A lone phenylalanine stands out at this site on the target, a DUF4189 domain-containing protein from Lysobacter. It sits on a strand, sharing the surface with glycines, alanines and a scattering of charged side chains. The binder is an antibody Fv. Nothing here is measured: structures and binding effects alike are computational predictions.

Target sequence: MKSLRTIPLIFMALYSGIVSACPPGSVLQKGNGWESCIQSSSASERGPSWKRQWGAVATDGAKGALGASIEADSKRSAEEIALRECSQDGGENCRIKIAYYNQCASVVSSYKTIYVQSAETREKAISEGMNRCVGAGEDGCQEFYSGCSLAKRIE

Starting design: VH: QVQLVQSGAEVKKPGASVKVSCKGSGYTFTDYYMHWVRQAPGQRLEWIGEINPETGKTYYNQKFKGRVTLTVDISASTAYMELSSLRSEDTAVYYCARLVEAFDDTDYTDVWGQGTLVTVSS VL: DVVMTQSPLSLPVTPGEPASISCRSSQSLLNKFGFERLNWYLQKPGQSPQLLIYGGSNRASGVPDRFSGSGSGTDFTLKISRVEAEDVGVYYCMQNFEKPHTFGQGTKVEIK

The predicted pose of the binder on its target:
């Protein structure tokens, strides 16, 4: 039910016949008994500012250790955090498997191996890993880890 | 064809040092860790340590720390193991072995050198 | 250090018959991903060791189907379903869960 409330942004951006009767550079304004397209060059023309957020995954295959980072300011910071977390998880030879930004990552495991990938959503990242695992004929395919580093609103 | 070719047999006196070379061919040398293992006559295999040829980072079995040094020469695709302060107990065949790190986080040594006999006697 | 113990240390066999080698570790070799960090090697007479099994049960490339690995945690078994003359040599288990990596004592398989 709550996910249905995120639809209107595209509707407003597409300038549809119901809501997008306003020309570009103006926004629909409403009051008691009136509505009008009002030229707006400040708040409505300037959408929220977004900053890139990085994540990374590091593993050590000998220990089965995993470290992950989310919401980091840079690729380097994301990788350093992931390696540290992997070491704290018992890893002795941790290596970066993936670094990403404004996406989600997943680790899907079988009985003998892991698959590491990123995608636009957590669900897509998990399904990509499952498809790779099942498509390779592996047994015991399941999610081991997932996490997201999505753009952060700053304004 | 992936190959590891080691230097020839050596005879050393106690207290000396030995440096065994291991030349890799048929693969990208810096993509794989190099492990070193020895086998004294009639004894089990014994892991000495490893080196990452890309970074030069090493890890030594504590039994040999202070006496063993692992190095690489990337331009020659060659790994080296140097063992100092030799004792009669160091008489063994010394092997290099390439570690395969599969994309799936499994690892194992798949290719071994032919071995280098080091004999330590007075 | 993880202690690896093999049994038997000597295994005379008749060609065509099965063989079984046991390996026990002083601690679990199961990593957090659920993988067994146990390998099997064969050293034929006069040769370097060669990989047979990795991860407890996975045959290395080119290894015949008559070799199989099983077990979990601390107890592992290598089986040869029908021993052939070319299978003679010393078999080693090895753990790569903890450093230093450690080997079993070896099991010498020979034709009786």
């Amino acid at each position: 039910m709550k996910s249905l409330r995120t639809i209107p942004l595209i509707f407003m951006a597409l300038y549809s016949g119901i809501v997008s009767a306003c020309p570009p550079g103006s926004v629909l304004q409403k009051g008691n008994g009136w509505e009008s397209c009002i030229q707006s060059s400040s708040a409505s023309e300037r959408g929220p500012s977004w900053k890139r957020q990085w994540g990374a995954v590091a593993t050590d295959g000998a220990k089965g250790a995993l470290g992950a980072s989310i919401e980091a300011d840079s690729k380097r910071s994301a990788e350093e955090i992931a390696l540290r977390e992997c070491s704290q998880d018992g890893g002795e030879n941790c290596r970066i498997k993936i670094a990403y930004y404004n996406q989600c990552a997943s680790v899907v495991s079988s009985y003998k191996t892991i698959y590491v990938q990123s995608a636009e959503t957590r669900e897509k990242a998990i399904s990509e890993g499952m498809n790779r695992c099942v498509g390779a004929g592996e047994d015991g395919c399941q999610e081991f880890y997932s996490g997201c580093s999505l753009a952060k609103r700053i304004e | 064809q992936v190959q590891l070719v080691q230097s020839g047999a050596e005879v050393k006196k106690p207290g000396a040092s030995v440096k065994v070379s291991c030349k890799g061919s048929g693969y990208t040398f810096t993509d794989y860790y190099m492990h070193w293992v020895r086998q004294a006559p009639g004894q089990r295999l014994e892991w000495i340590g490893e080196i990452n040829p890309e970074t030069g980072k090493t890890y030594y079995n504590q039994k040999f720390k202070g006496r063993v040094t692992l190095t690489v020469d990337i331009s020659a695709s060659t790994a080296y193991m140097e063992l100092s302060s030799l004792r009669s107990e160091d008489t063994a065949v010394y092997y290099c072995a390439r570690l395969v790190e599969a994309f799936d986080d499994t690892d194992y040594t798949d290719v071994w050198g032919q071995g280098t006999l080091v004999t330590v006697s007075s | 250090d993880v202690v690896m113990t093999q049994s038997p240390l000597s295994l005379p066999v008749t060609p065509g018959e099965p063989a079984s080698i046991s390996c026990r570790s002083s601690q679990s070799l199961l990593n957090k991903f659920g993988f067994e960090r146990l390998n099997w090697y064969l050293q034929k007479p006069g040769q370097s060791p060669q990989l047979l099994i990795y991860g407890g049960s996975n045959r290395a490339s080119g290894v015949p189907d008559r070799f199989s690995g099983s077990g979990s945690g601390t107890d592992f078994t290598l089986k040869i379903s029908r021993v052939e003359a070319e299978d003679v040599g010393v078999y080693y288990c090895m753990q790569n869960f903890e450093k230093p990596h450690t080997f079993g004592q070896g099991t010498k398989v020979e034709i009786k």

Binder residues carry H: for the heavy chain or L: for the light chain, and target residues have no prefix. Numbering runs sequentially along each chain and follows no antibody scheme.

At the start, CDR-L1 lies against the Gly61 to Gly64 and Tyr111 to Ile114 stretches, reaching Phe144 and Asp89. CDR-L3 meets Lys63, and acidic CDR-H3 residues pair with Arg95 and Lys97. Each design is built on and compared with the incumbent, the best design so far.

## Design 1: H:Asp104

For H:Asp104→Ser, the model expects binding to fall. The CDR-H3 aspartate rests against Thr113 and hydrogen-bonds to it. Serine is shorter and uncharged, so it may not sustain that bond, although the variant has no reliable pose to confirm this. The starting design remains the incumbent.

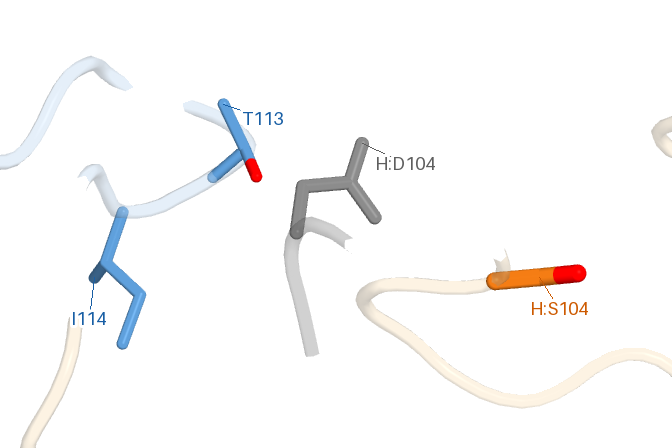
H:Asp104→Ser near Thr113 and Ile114, laid onto the earlier pose, with the old side chain gray, the new one orange and target residues blue. Each close-up shows one of several predicted models, with close polar atoms joined by dashes; the description keeps to bonds found in a majority of the models.

## Design 2: L:Arg37

The L:Arg37→Tyr variant is predicted to bind more weakly than the incumbent. This CDR-L1 arginine leans on Ala62 in a target loop, and with tyrosine the binder cannot be placed with confidence. A rigid ring may follow the loop less well than a flexible, charged side chain. Arginine stays.

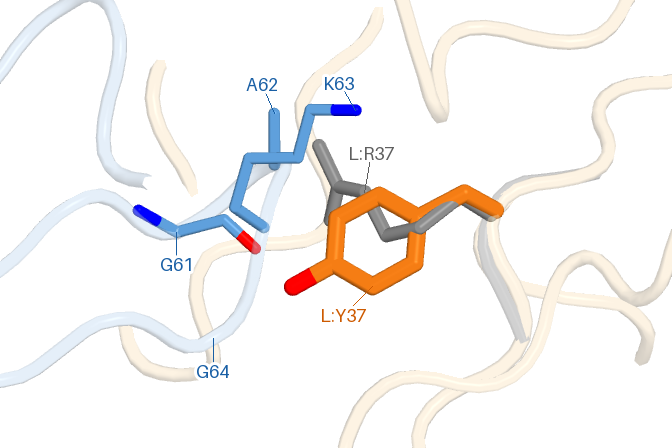
L:Arg37→Tyr beside Gly61 to Gly64, laid onto the earlier pose.

## Design 3: L:Phe97 and L:Glu98

In the prediction, the L:Phe97→Glu/L:Glu98→Tyr form performs worse than the incumbent. Both original CDR-L3 residues engage Lys63, the phenylalanine by packing and the glutamate by a salt bridge, despite the like charge of nearby Glu92. The variant's pose is uncertain. It still offers a ring and an acid, so their placement may matter, but the two effects cannot be separated. Neither mutation is kept.

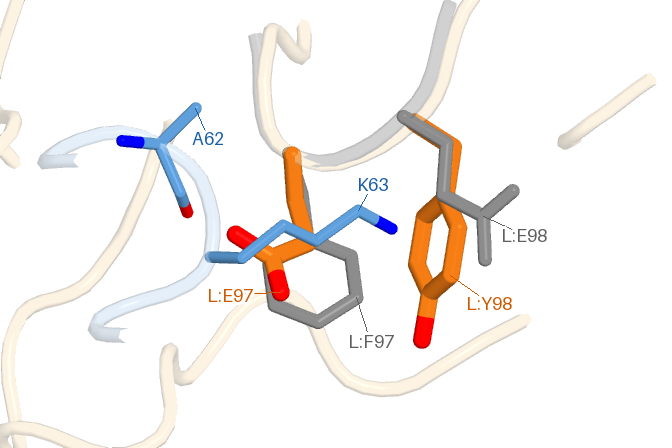
L:Phe97→Glu/L:Glu98→Tyr near Ala62 and Lys63, laid onto the earlier pose.

## Design 4: H:Ala102

With H:Ala102→Asn, the computed interface is better than the incumbent's. The CDR-H3 alanine has no lasting target contact, and asparagine only grazes Arg95. The pose shifts, however: H:Glu50 gains a hydrogen bond to Asn93, while H:Glu101 stops packing against Arg95. The benefit may owe more to this repositioning than to the new amide's own contact. This design becomes the incumbent.

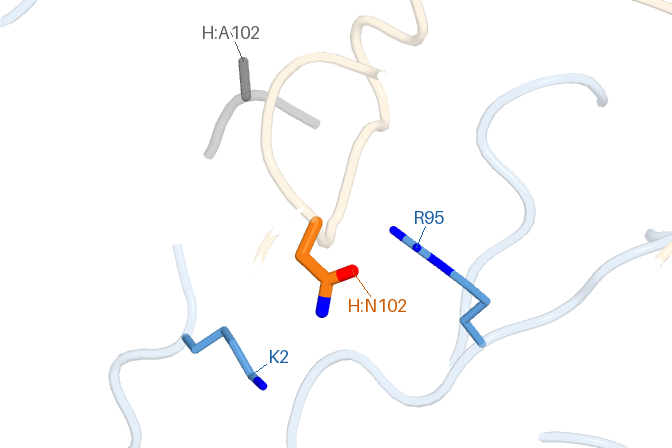
H:Ala102→Asn with Lys2 and Arg95, the old binder laid onto the new pose.

## Design 5: L:Asn31

Given L:Asn31→Gln, the model expects greatly diminished binding. The CDR-L1 asparagine hydrogen-bonds to the Gly61 backbone and nestles against Lys63 and Gly64. Glutamine carries the same amide one carbon farther out, yet yields no dependable pose, which suggests that reach matters this close to the target's backbone. Asparagine is retained.

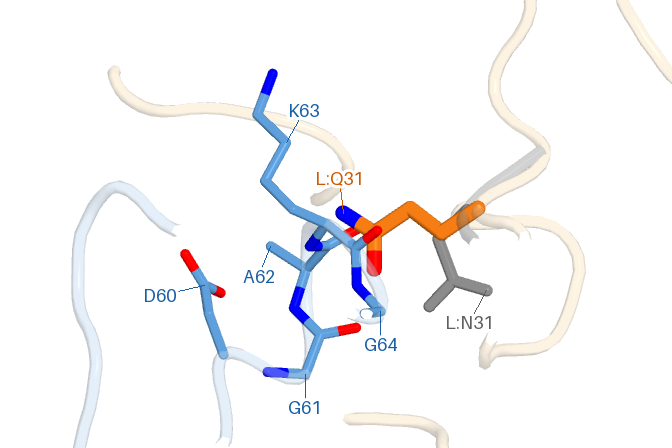
L:Asn31→Gln beside Asp60 to Gly64, laid onto the earlier pose.

## Design 6: L:Glu98

For L:Glu98→Arg, predicted binding falls sharply. Reversing this CDR-L3 charge could in principle relieve repulsion from Glu92, but it also removes the salt bridge to Lys63 and brings a positive group near that lysine. No trustworthy pose emerges, and the Lys63 pairing seems the weightier consideration in this incumbent. The mutation is dropped.

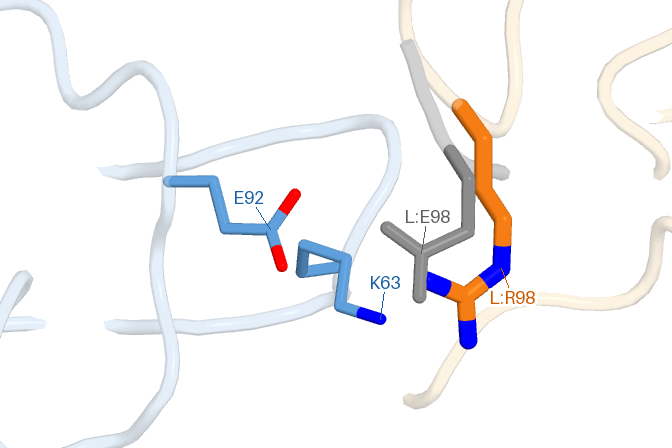
L:Glu98→Arg with Lys63 and Glu92.

## Design 7: L:Lys32

The L:Lys32→Ser variant is expected to bind far more weakly than the incumbent. From CDR-L1, the lysine lies against Gly64 and reaches the helical Asp89, forming a salt bridge and a hydrogen bond to its backbone. Serine has neither the length nor the charge, which plausibly explains why the model cannot settle on a pose. Lysine stays.

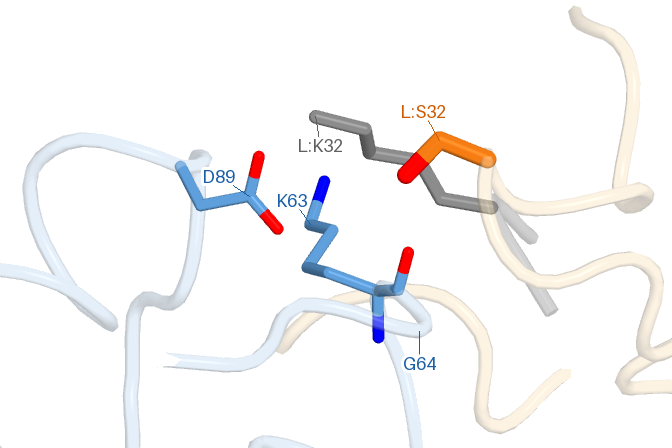
L:Lys32→Ser near Lys63, Gly64 and Asp89, laid onto the earlier pose.

## Design 8: L:Arg37 and L:Phe97

As modelled, the L:Arg37→Met/L:Phe97→Tyr form performs far worse than the incumbent. The original residues press on neighbouring Ala62 and Lys63. Methionine gives up arginine's charge and hydrogen-bond donors, while tyrosine adds a hydroxyl to the ring. With the pose unresolved, either mutation or both could be responsible, and neither is carried forward.

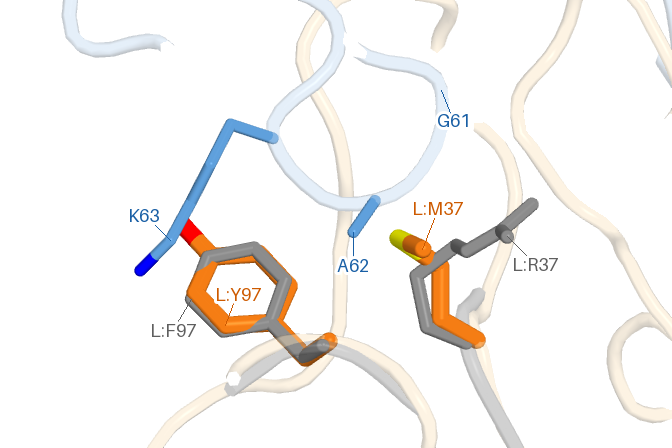
L:Arg37→Met/L:Phe97→Tyr beside Gly61, Ala62 and Lys63, laid onto the earlier pose.

## Design 9: L:Tyr54

With L:Tyr54→Arg, the predicted interface is worse than the incumbent's. This framework tyrosine just brushes Lys112, and arginine finds no stable partner. Elsewhere, H:Glu50 loses its hydrogen bond to Asn93, and H:Asp105 loses its hydrogen bond to Thr59 and salt bridge to Lys97. A positive charge near Lys112 may unsettle the wider fit. Tyrosine is retained.

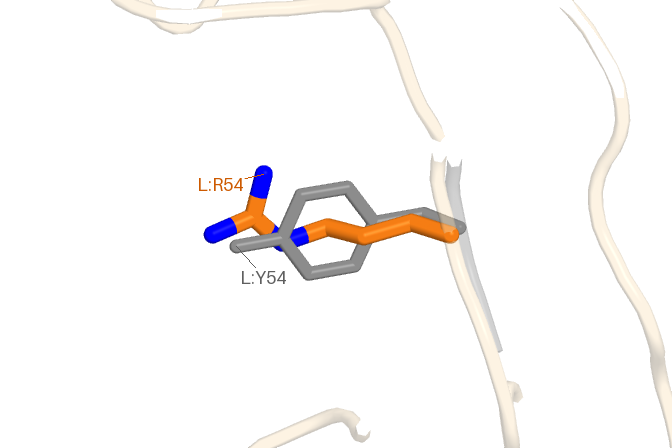
L:Tyr54→Arg, the old binder laid onto the new pose, with no target residue close enough to draw.

## Design 10: L:Gly34

Given L:Gly34→Phe, the model expects much poorer binding. The CDR-L1 glycine makes only glancing contact with Tyr111, and the variant has no convincing pose. So faint a contact does not explain the loss, but a bulky ring could crowd the target or distort a loop shape that depends on glycine. The incumbent stands.

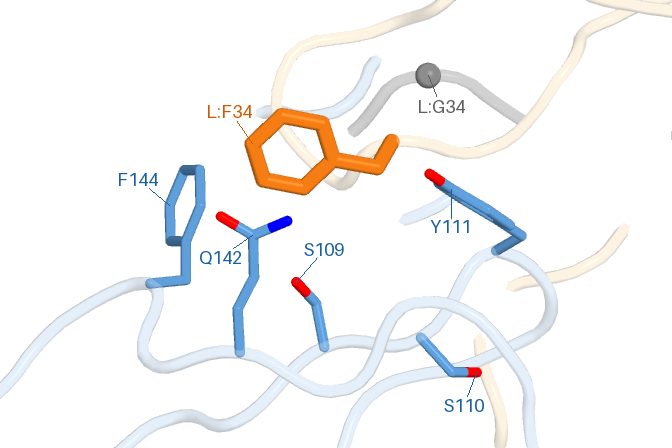
L:Gly34→Phe with Ser109, Ser110, Tyr111, Gln142 and Phe144.

## Design 11: H:Tyr33

For H:Tyr33→Ile, the model expects binding to rise. In the incumbent, this CDR-H1 tyrosine packs against Arg95 and hydrogen-bonds to it. Isoleucine sits against Asn93 instead, and the pose shifts. New hydrogen bonds join the H:Asp31 backbone to Arg95 and H:Asn52 to Asn93, while H:Tyr59 settles against Glu92.

In exchange, H:Asp105 gives up its contacts with Thr59, Lys97 and Ile114. The smaller side chain may let CDR-H1 and CDR-H2 fit more closely along Glu92 to Arg95. This design becomes the incumbent.

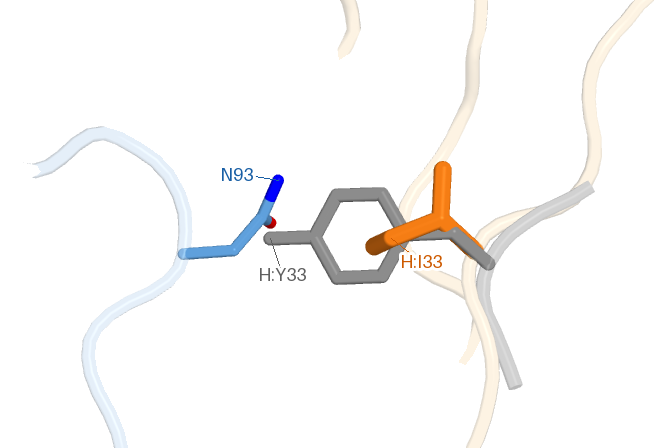
H:Tyr33→Ile beside Asn93, the old binder laid onto the new pose.

## Design 12: L:Phe33 and L:Tyr54

The L:Phe33→Val/L:Tyr54→Arg variant is predicted to bind far more weakly than the incumbent. The CDR-L1 phenylalanine fits among Thr59, Gly61, Gly64, Ala65, Leu66, Ile114 and Phe144, whereas the tyrosine only skims Lys112. The variant cannot be reliably placed. Valine is probably too small for that largely nonpolar patch, but the arginine was already unfavorable alone in design 9, so valine cannot take all the blame. Both are dropped.

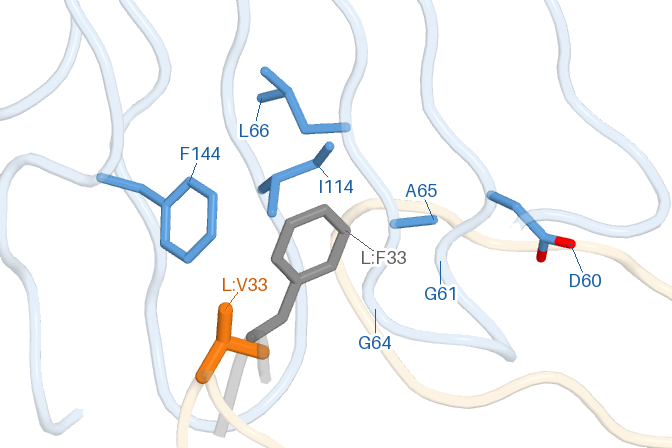
L:Phe33→Val among residues including Gly61, Leu66, Ile114 and Phe144, laid onto the earlier pose.

## Design 13: L:Glu36 and L:Asn96

In the prediction, the L:Glu36→Gln/L:Asn96→Leu form performs better than the incumbent. The CDR-L1 position has no persistent target contact before or after, and the CDR-L3 position stays in faint touch with Ala62. Elsewhere, H:Phe103 gains packing against Ala62, while the salt bridge from H:Glu101 to Arg95 and the hydrogen bond from the L:Phe97 backbone to Lys63 disappear.

Direct contacts do not account for the gain. Removing a charge and adding a nonpolar side chain may adjust how the binder's loops sit, though neither mutation can be credited alone. Both enter the incumbent.

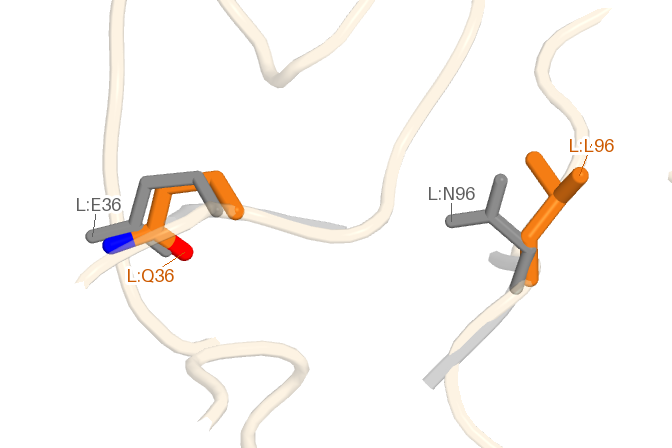
L:Glu36→Gln/L:Asn96→Leu, with no target residue close enough to draw.

## Design 14: L:Lys32

With L:Lys32→Arg, the computed interface is worse than the incumbent's. Arginine preserves the salt bridge to Asp89 but loses the hydrogen bond to its backbone and the packing against Gly64. Together with the serine result, this suggests that charge does only part of the job and that lysine's slimmer tip fits better. Lysine stays.

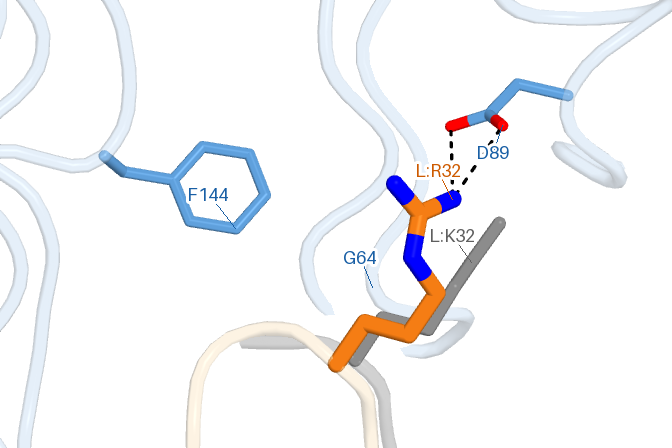
L:Lys32→Arg with Gly64, Asp89 and Phe144.

## Design 15: H:Asn52

Given H:Asn52→Thr, the model expects essentially unaltered binding. The CDR-H2 asparagine hydrogen-bonds to Asn93, which threonine scarcely reaches. That bond appears dispensable, perhaps because other heavy-chain residues also engage Asn93. The incumbent is unchanged.

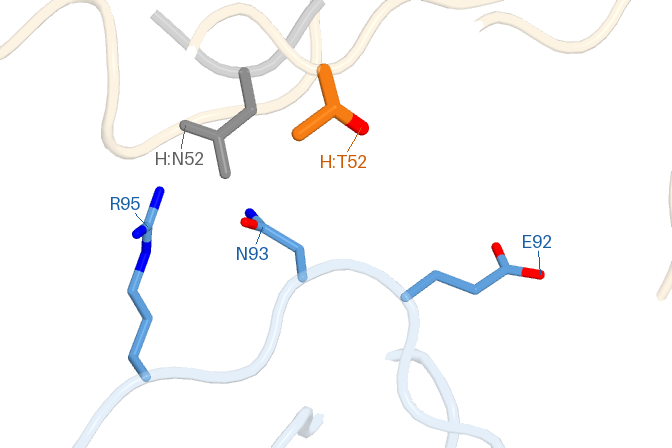
H:Asn52→Thr near Glu92, Asn93 and Arg95.

## Design 16: H:Tyr108

For H:Tyr108→Trp, predicted binding holds about level. The larger CDR-H3 ring turns a marginal touch on Lys112 into packing. Contact with a flexible lysine may be worth little, or may be offset by the cost of fitting the ring. The mutation is not carried forward.

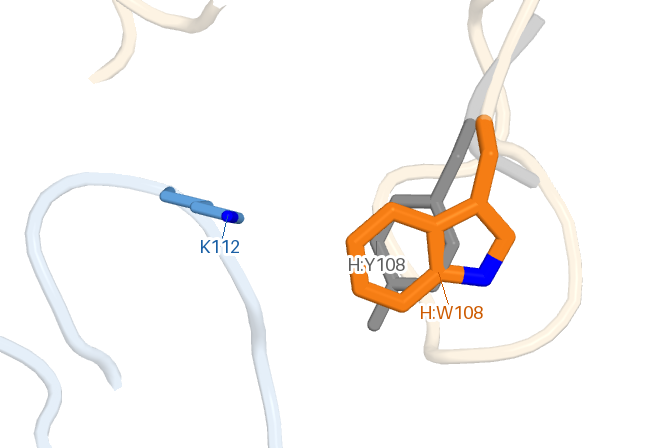
H:Tyr108→Trp beside Lys112.

## Design 17: L:Asn31

The L:Asn31→Leu variant is expected to bind far more weakly than the incumbent. Asparagine here hydrogen-bonds to the backbones of Gly61 and Ala62 and lies against Lys63 and Gly64. Leucine, similar in size but nonpolar, keeps only the Lys63 contact. Nearby, L:Lys32 comes off Gly64, L:Phe33 comes off Gly61, and H:Phe103 trades Ala62 for Asp60 and Ile114. Since glutamine also fares badly, the position seems to need both an amide and a short reach. Asparagine stays.

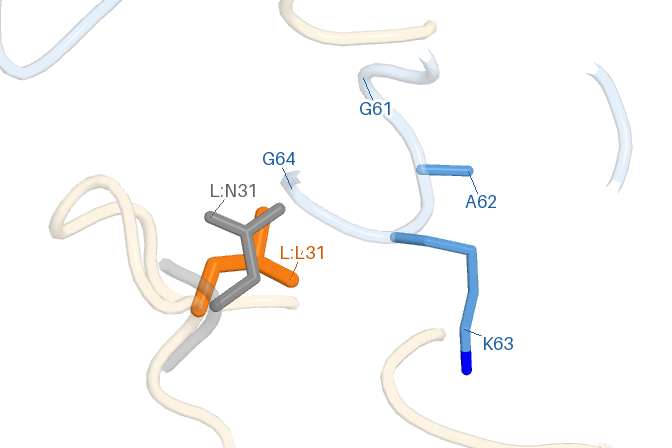
L:Asn31→Leu beside Gly61, Ala62, Lys63 and Gly64.

## What the target wants

The best design overall is design 13, which carries H:Tyr33→Ile/H:Ala102→Asn/L:Glu36→Gln/L:Asn96→Leu. Its predicted binding is far better than that of the start, and its interface is modelled with confidence.

Final design: VH: QVQLVQSGAEVKKPGASVKVSCKGSGYTFTDYIMHWVRQAPGQRLEWIGEINPETGKTYYNQKFKGRVTLTVDISASTAYMELSSLRSEDTAVYYCARLVENFDDTDYTDVWGQGTLVTVSS VL: DVVMTQSPLSLPVTPGEPASISCRSSQSLLNKFGFQRLNWYLQKPGQSPQLLIYGGSNRASGVPDRFSGSGSGTDFTLKISRVEAEDVGVYYCMQLFEKPHTFGQGTKVEIK

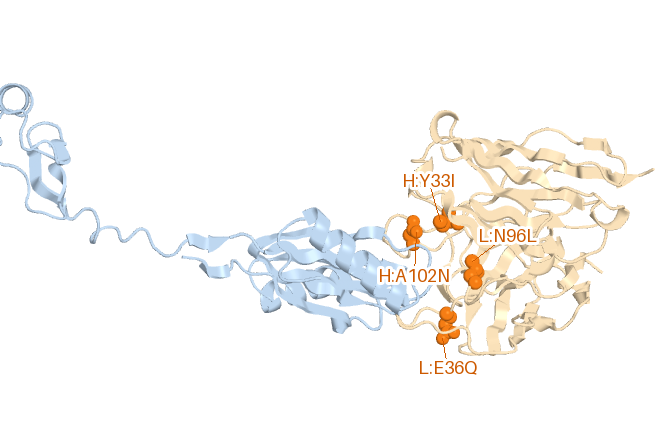
The whole final complex, with the target pale blue, the binder pale orange and side chains that differ from the start as orange spheres.

The predictions favor an interface centred on CDR-L1. They call for a short amide at L:Asn31 to bond with the Gly61 and Ala62 backbones, a lysine at L:Lys32 to reach Asp89, and no bulky ring in place of L:Gly34. Aromatic L:Phe33 covers the patch around Ile114 and Phe144, and L:Phe35 lies along Tyr111 to Ile114, although neither is tested alone. L:Arg37 holds Ala62 by packing and a hydrogen bond to its backbone.

On the heavy chain, the model prefers the compact, nonpolar H:Ile33 against Asn93, with polar neighbours engaging Asn93 and Arg95, and asparagine over alanine at H:Asn102. Both preferences come with a shift in pose, and the paired L:Gln36 and L:Leu96 appear to act indirectly. H:Asn52 tolerates threonine and H:Tyr108 tolerates tryptophan, with no predicted gain.

The predictions argue against changing the length or polarity of the CDR-L1 side chains that bond to the target's backbone. In the backgrounds tested, they also disfavor trimming H:Asp104 to serine, or putting arginine near the target's lysines in place of L:Glu98 or L:Tyr54.